Designing a minibinder against a MazF family transcriptional regulator

Target, a MazF family transcriptional regulator: MSNSPKARFGEIWSVEFIYPNDPKYKQKVQKIYKITPITKLVLIISDHTIQRPTYIGVLLTSQSNINSGIKLSKGTANLHKLSFVQPYQIYTFPKKQLKNKIGELPSSYMLDVYENVLKEINFTWYLDNIDT

Starting binder: SMALKMSRVLARLYLNAVRNGSAENFQTVLELMMKRSIEEASPEDRPEARRIADEAMAEGARLR

Backbone model:
Amino acid sequence: MSNSPKARFGEIWSVEFIYPNDPKYKQKVQKIYKITPITKLVLIISDHTIQRPTYIGVLLTSQSNINSGIKLSKGTANLHKLSFVQPYQIYTFPKKQLKNKIGELPSSYMLDVYENVLKEINFTWYLDNIDT
Amino acid sequence: SMALKMSRVLARLYLNAVRNGSAENFQTVLELMMKRSIEEASPEDRPEARRIADEAMAEGARLR
Repeated sequence: MSNSPKARFGEIWSVEFIYPNDPKYKQKVQKIYKITPITKLVLIISDHTIQRPTYIGVLLTSQSNINSGIKLSKGTANLHKLSFVQPYQIYTFPKKQLKNKIGELPSSYMLDVYENVLKEINFTWYLDNIDT
Repeated sequence: SMALKMSRVLARLYLNAVRNGSAENFQTVLELMMKRSIEEASPEDRPEARRIADEAMAEGARLR
């Protein structure tokens, strides 16, 4: 009962999101120039059994002109259209930014996601340098 | 051998996940990574990569 996290590893959630390099986000005129977050889908990649106030996730996109990333066919994890996981779009989200659970990605897809995330965070360097 | 280093790291991560009671599907992903590491290993390294993975999964089963 005390270990009932909001989101779990492998789940896809909708989030209210503002890109960190958005010019409106960096300006001190937020009262005059209202920042409107966009809705993005995020795949949770952090281990929900570790109690933390934030989740780590990677963004999804449905834009057909972006063919990089891990392809998720329509219907996978209840997705309404063809989507791509973007392993280089890694962000942290407070729990309250997670709005709606969309679905859950099977473990075989999470394998591909995790391998690509590891590459993006330079895991090759780690393997080259761990010892021996 | 880079493949054997990967297998040993994955085995360690897997056993830590089992010991810590990490999410079951995360433990499954680590198992799948060990299996893929075996498949991608050279024929020379594949038997040792398999032995590393098999030993880790057997130990993980005992820990559960």

All structures and binding changes described here are computer predictions, not laboratory measurements.

Trial 1. Q: Suppose we mutate the binder's Ala23 to Ile, Val29 to Leu and Arg36 to Lys. What happens to binding? A: Predicted binding falls sharply against the reference, the best design so far, here the starting binder. Loop residue Ala23 lay near the target's Asp47, His48 and Thr49. On helix 2, Val29 rested on target Phe9, Ser107 and Met110, and Arg36 formed salt bridges with Asp112 and Glu115. The variant has no reliable pose, and no single mutation can be blamed.

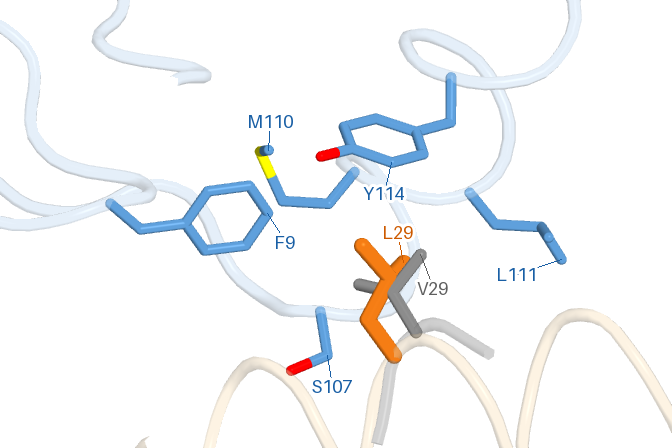
Val29 to Leu beside target Phe9, Ser107 and Met110, with the old side chain gray, the new one orange and target residues blue. Only one of the repeated predictions is pictured each time, with dashes for its possible hydrogen bonds; the description keeps to bonds found in a majority of the models.

Trial 2. Q: Does Met33 to Asn raise binding? A: It doesn't; predicted binding drops steeply. Met33, on helix 2, lay against the target's Leu111, and without it the binder cannot be placed confidently. A short, polar amide is probably a poor partner for leucine.

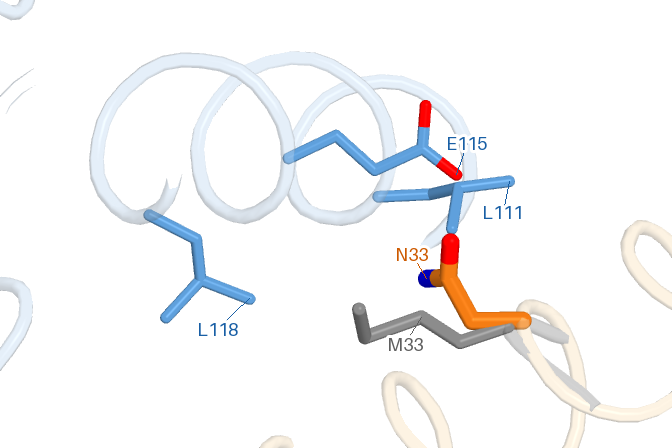
Met33 to Asn, laid onto the reference pose, near target Leu111, Glu115 and Leu118.

Trial 3. Q: Should Asn25 to His be considered a gain-of-binding variant? A: No, it is predicted to lose binding. Asn25, on helix 2, touched the target's Phe9 and hydrogen bonded to its backbone and to Glu104. The new pose is uncertain; perhaps a ring cannot reproduce the compact amide's bonding geometry.

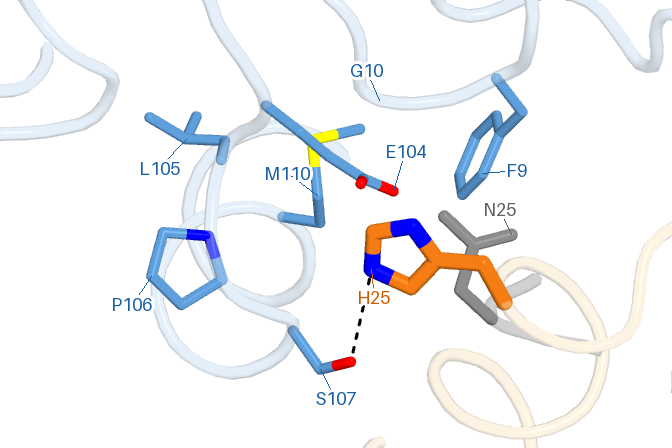
Asn25 to His among target Phe9, Glu104 and Ser107.

Trial 4. Q: If we mutate Ser22 to Lys, do we lose affinity? A: Yes, predicted affinity falls a long way. Ser22, in the loop, hydrogen bonded to the target's Asp47. Lysine could in principle pair with that acid, yet no convincing complex emerges, suggesting that a long, charged side chain fits badly here.

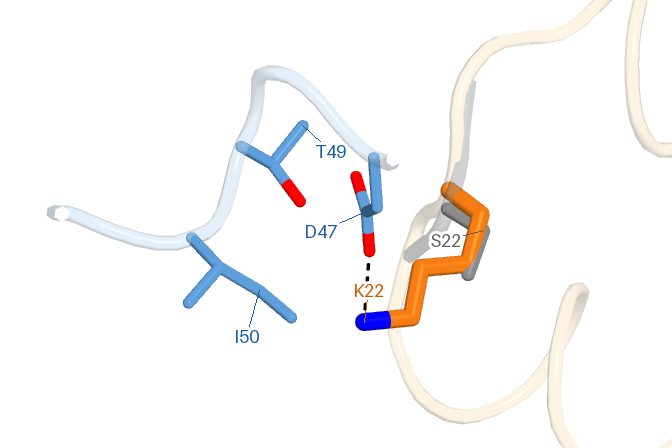
Ser22 to Lys near target Asp47, Thr49 and Ile50.

Trial 5. Q: Does Phe26 to Tyr bring stronger binding than the reference? A: No, modelled binding weakens greatly. Phe26, on helix 2, nestled against the target's Phe9 and Tyr114. Adding just a hydroxyl leaves the pose unresolved, possibly because the rigid ring has no room to extend.

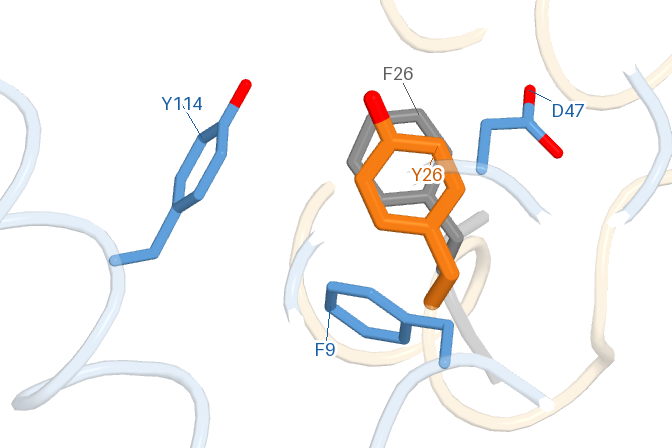
Phe26 to Tyr beside target Phe9, Asp47 and Tyr114.

Trial 6. Q: Is the combination of Ser22 to Ala, Ala23 to Ser and Thr28 to Asp favourable or unfavourable? A: Neither; it looks neutral in the prediction, and the reference stays. Ala22 loses the hydrogen bond to target Asp47, Ser23 only grazes Phe9 and His48, and Asp28 on helix 2 merely brushes Ser107, where threonine packed. Meanwhile, the binder's Asn25 switches its backbone partner from target Phe9 to Leu105, and Val29 reaches Leu111. The bond from position 22 seems dispensable, at least in this combination.

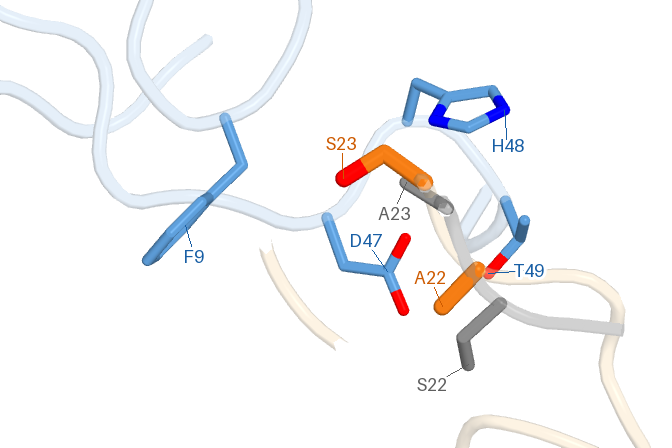
Ser22 to Ala and Ala23 to Ser near target Phe9, Asp47, His48 and Thr49.

Trial 7. Q: Suppose we mutate Arg36 to Asn. What happens to binding? A: Predicted binding decreases. Arg36 leaned on the target's Leu111 and paired with the acidic Asp112 and Glu115. The variant's placement is doubtful, plausibly because asparagine has neither the reach nor the charge for those salt bridges.

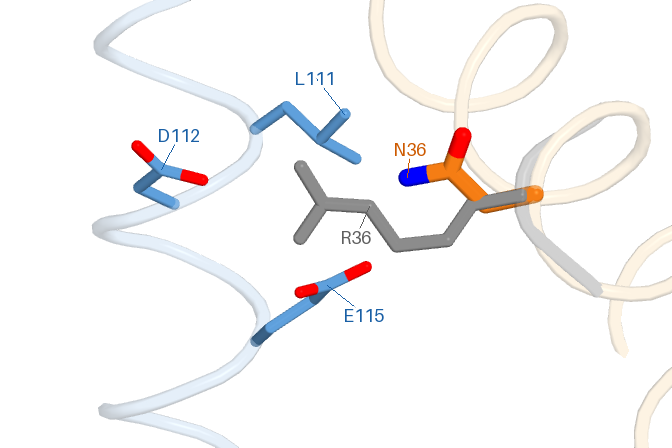
Arg36 to Asn near target Leu111, Asp112 and Glu115.

Trial 8. Q: Do Lys5 to Asp, Asn25 to Ser and Met33 to Arg together raise binding? A: They don't; predicted binding is far lower. Lys5, on helix 1, skimmed the target around Leu127 and Asp128, Asn25 bonded to Phe9 and Glu104, and Met33 covered Leu111. No trustworthy pose remains. Acid beside acid, a shortened bonding partner or charge against leucine could each contribute.

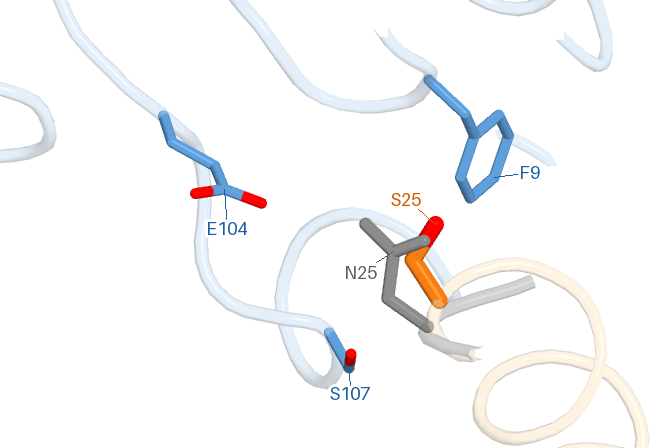
Asn25 to Ser, laid onto the reference pose, near target Phe9, Glu104 and Ser107.

Trial 9. Q: Should Phe26 to Gln be considered a gain-of-binding variant? A: Yes, it gains predicted binding and becomes the reference. Gln26 gives up the ring's contact with target Tyr114, but keeps Phe9 and adds a hydrogen bond to Asp47. The binder's Met33 now meets Tyr114, while Asn25 trades its bond to the Phe9 backbone for bonds to Ser107 and the Leu105 backbone. Flexible glutamine can probably aim its polar tip where tyrosine could not.

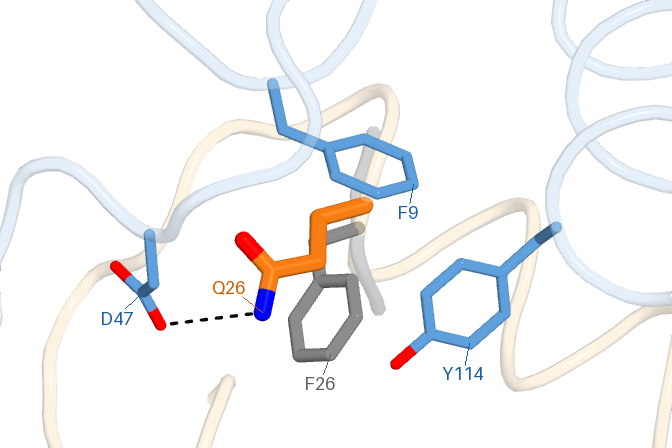
Phe26 to Gln beside target Phe9, Asp47 and Tyr114.

Trial 10. Q: If we mutate Lys5 to Asn, do we lose affinity? A: Yes, computed affinity falls heavily. Lys5 made only glancing contact with target Leu127, Asp128, Ile130 and Thr132, whereas Asn5 hydrogen bonds to the Leu127 backbone and packs against Ile130. These contacts don't explain the loss, though removing a positive charge near Asp128 may matter.

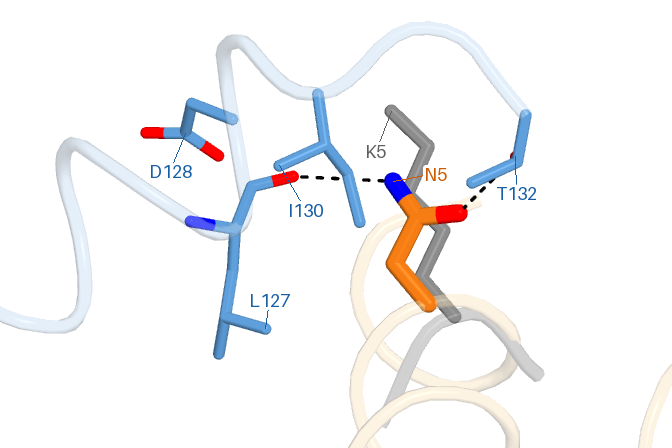
Lys5 to Asn near target Leu127, Asp128, Ile130 and Thr132.

Trial 11. Q: Does Val9 to Ala bring stronger binding than the reference? A: No, predicted binding weakens. Val9, on helix 1, sat against the target's Tyr126, while alanine makes no lasting contact. A new touch between binder Met2 and target Asp128 apparently cannot replace that hydrophobic packing.

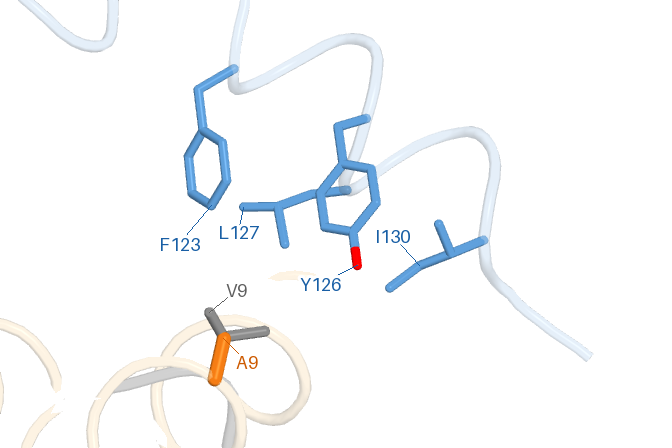
Val9 to Ala near target Phe123, Tyr126, Leu127 and Ile130.

Trial 12. Q: Is the combination of Met2 to Arg, Leu10 to Met and Ala61 to Glu favourable or unfavourable? A: Favourable for predicted binding, so all three join Gln26 in the reference. On helix 1, Arg2 keeps methionine's contact with target Leu127 and adds a salt bridge to Asp128, while Met10 reaches Tyr114 and Phe123, where leucine had no stable contact. Position 61, on helix 3, stays off the interface. The binder's Leu30 also gains target Tyr114, and Met33 gains Glu115. Added charge pairing and packing are both plausible causes, but neither is tested alone.

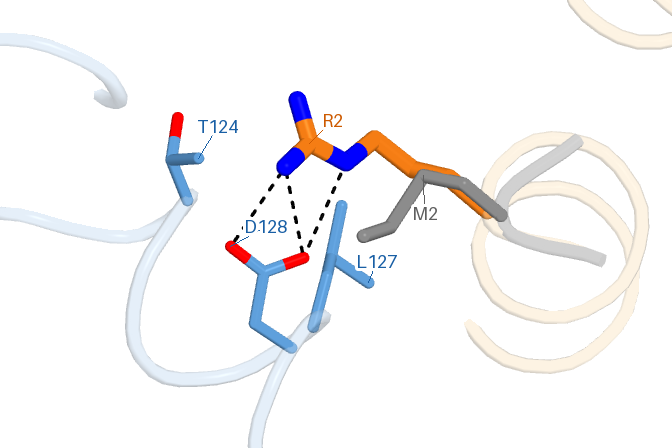
Met2 to Arg near target Thr124, Leu127 and Asp128.

Trial 13. Q: Suppose we mutate Ser22 to Asp. What happens to binding? A: Predicted binding decreases steeply, with no dependable pose. The serine hydroxyl bonded to target Asp47, which aspartate would probably repel. Since lysine also fared badly and alanine was tolerated in combination, this position seems to prefer something small and uncharged.

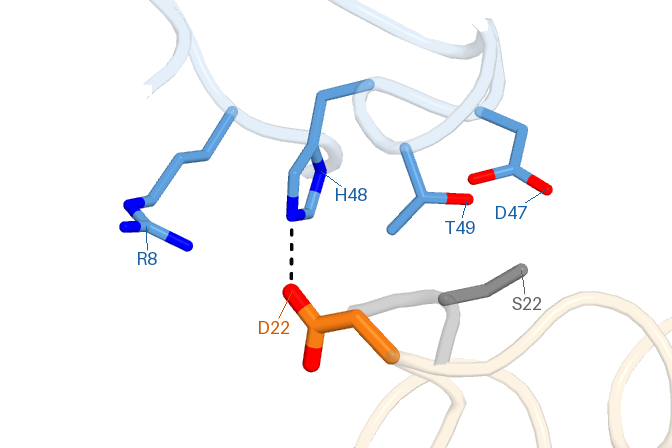
Ser22 to Asp near target Arg8, Asp47, His48 and Thr49.

Trial 14. Q: Does Ala23 to Leu raise binding? A: It doesn't; modelled binding is much lower. In the current reference, Ala23 tucks against the target's Arg8, and leucine leaves the binder without a settled position. Crowding would fit both this and the earlier combinations, where serine was tolerated and the isoleucine variant fared badly.

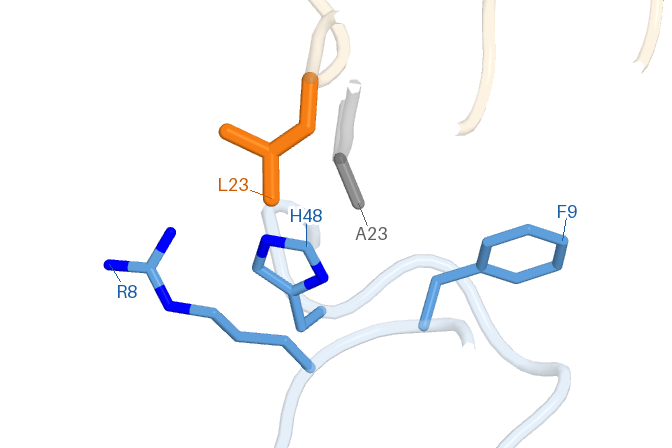
Ala23 to Leu near target Arg8, Phe9 and His48.

Trial 15. Q: Should Lys5 to Arg, Asn25 to Lys and Gln26 to Lys together be considered a gain-of-binding variant? A: No, the predicted loss is large. In the reference, Lys5 bonds to the target's Leu127 backbone, Asn25 to Glu104, Ser107 and the Leu105 backbone, and Gln26 to Asp47. The variant cannot be docked with confidence. Nearby acids evidently do not guarantee that basic replacements help, though the individual effects are unknown.

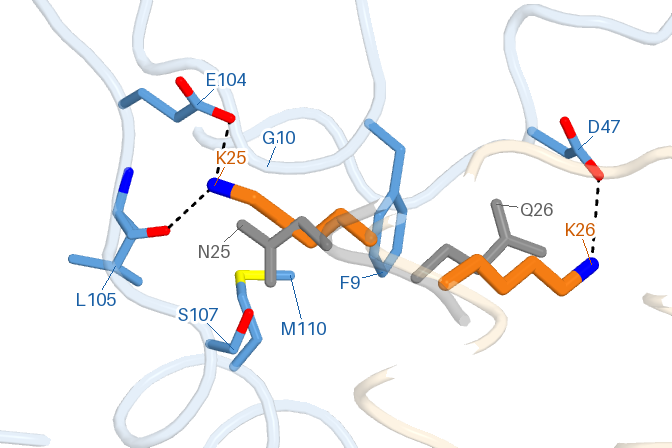
Asn25 to Lys and Gln26 to Lys near target Phe9, Asp47, Glu104 and Ser107.

Trial 16. Q: If we mutate Lys5 to Gly, do we lose affinity? A: Yes, expected affinity falls sharply, and the pose becomes unreliable. Besides its backbone hydrogen bond, Lys5 lay along target Leu127 and Asp131. Glycine removes the side chain and may also loosen helix 1.

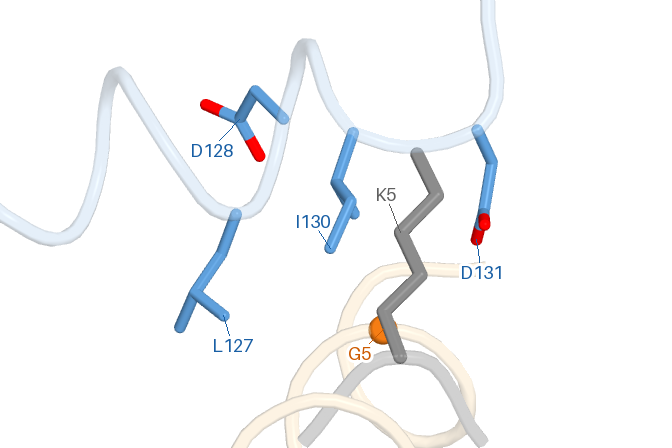
Lys5 to Gly near target Leu127, Asp128, Ile130 and Asp131.

Trial 17. Q: Does Met6 to Trp bring stronger binding than the reference? A: No, predicted binding weakens. On helix 1, Trp6 keeps methionine's contacts with target Phe123 and Leu127 and adds Leu118, while binder Arg36 gains a salt bridge to Asp112. However, the binder's Met10 and Leu30 both lose target Tyr114, suggesting that the bulky ring displaces neighbouring packing.

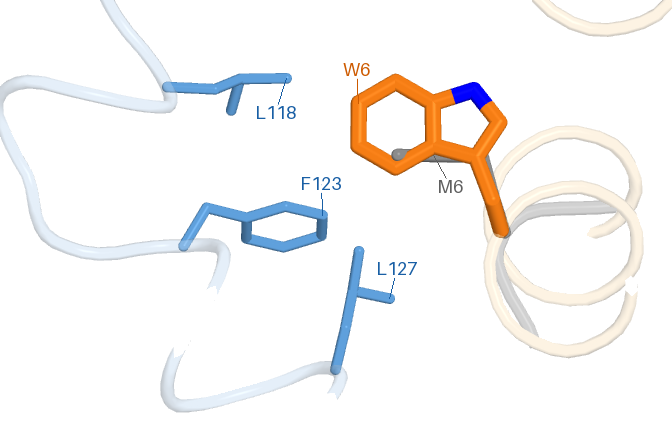
Met6 to Trp near target Leu118, Phe123 and Leu127.

The best design comes from trial 12 and carries Met2 to Arg, Leu10 to Met, Phe26 to Gln and Ala61 to Glu. It is predicted to bind far better than the starting binder, with a confidently modelled interface.

Final binder: SRALKMSRVMARLYLNAVRNGSAENQQTVLELMMKRSIEEASPEDRPEARRIADEAMAEGERLR

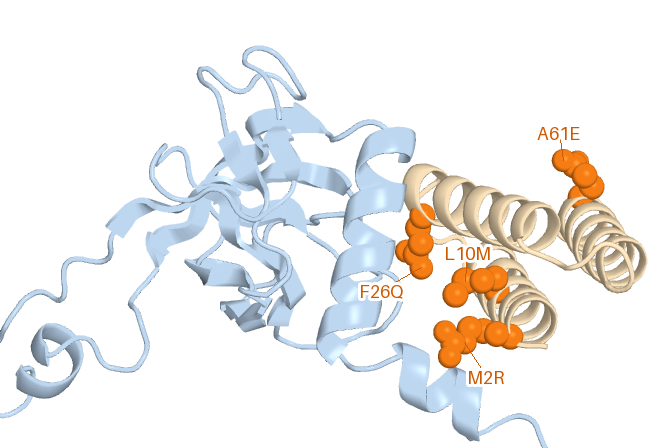
The final complex, with the target pale blue, the binder pale orange and side chains that differ from the start as orange spheres.

What does this target want from a binder? The predictions favor moderately sized hydrophobic side chains at binder positions 6, 10, 29, 30, 32 and 33, covering target Phe9, Leu111, Tyr114, Phe123 and Leu127, with valine rather than alanine at 9. They favor the amides Asn25 and Gln26, which bond to the target's Glu104 to Ser107 stretch and to Asp47, respectively, and small, uncharged residues at loop positions 22 and 23. Long basic side chains suit the edges: Arg36 by target Glu115, Lys5 by Leu127 and Asp131, and Arg2 by Asp128, although Arg2 was tested only in combination.

The predictions argue against charge at binder position 22, bulk at 6 or 23, histidine at 25, tyrosine at 26, and shortening the side chains at 5, 9, 33 or 36. A new contact does not by itself mean better predicted binding, as Asn5 and Trp6 show.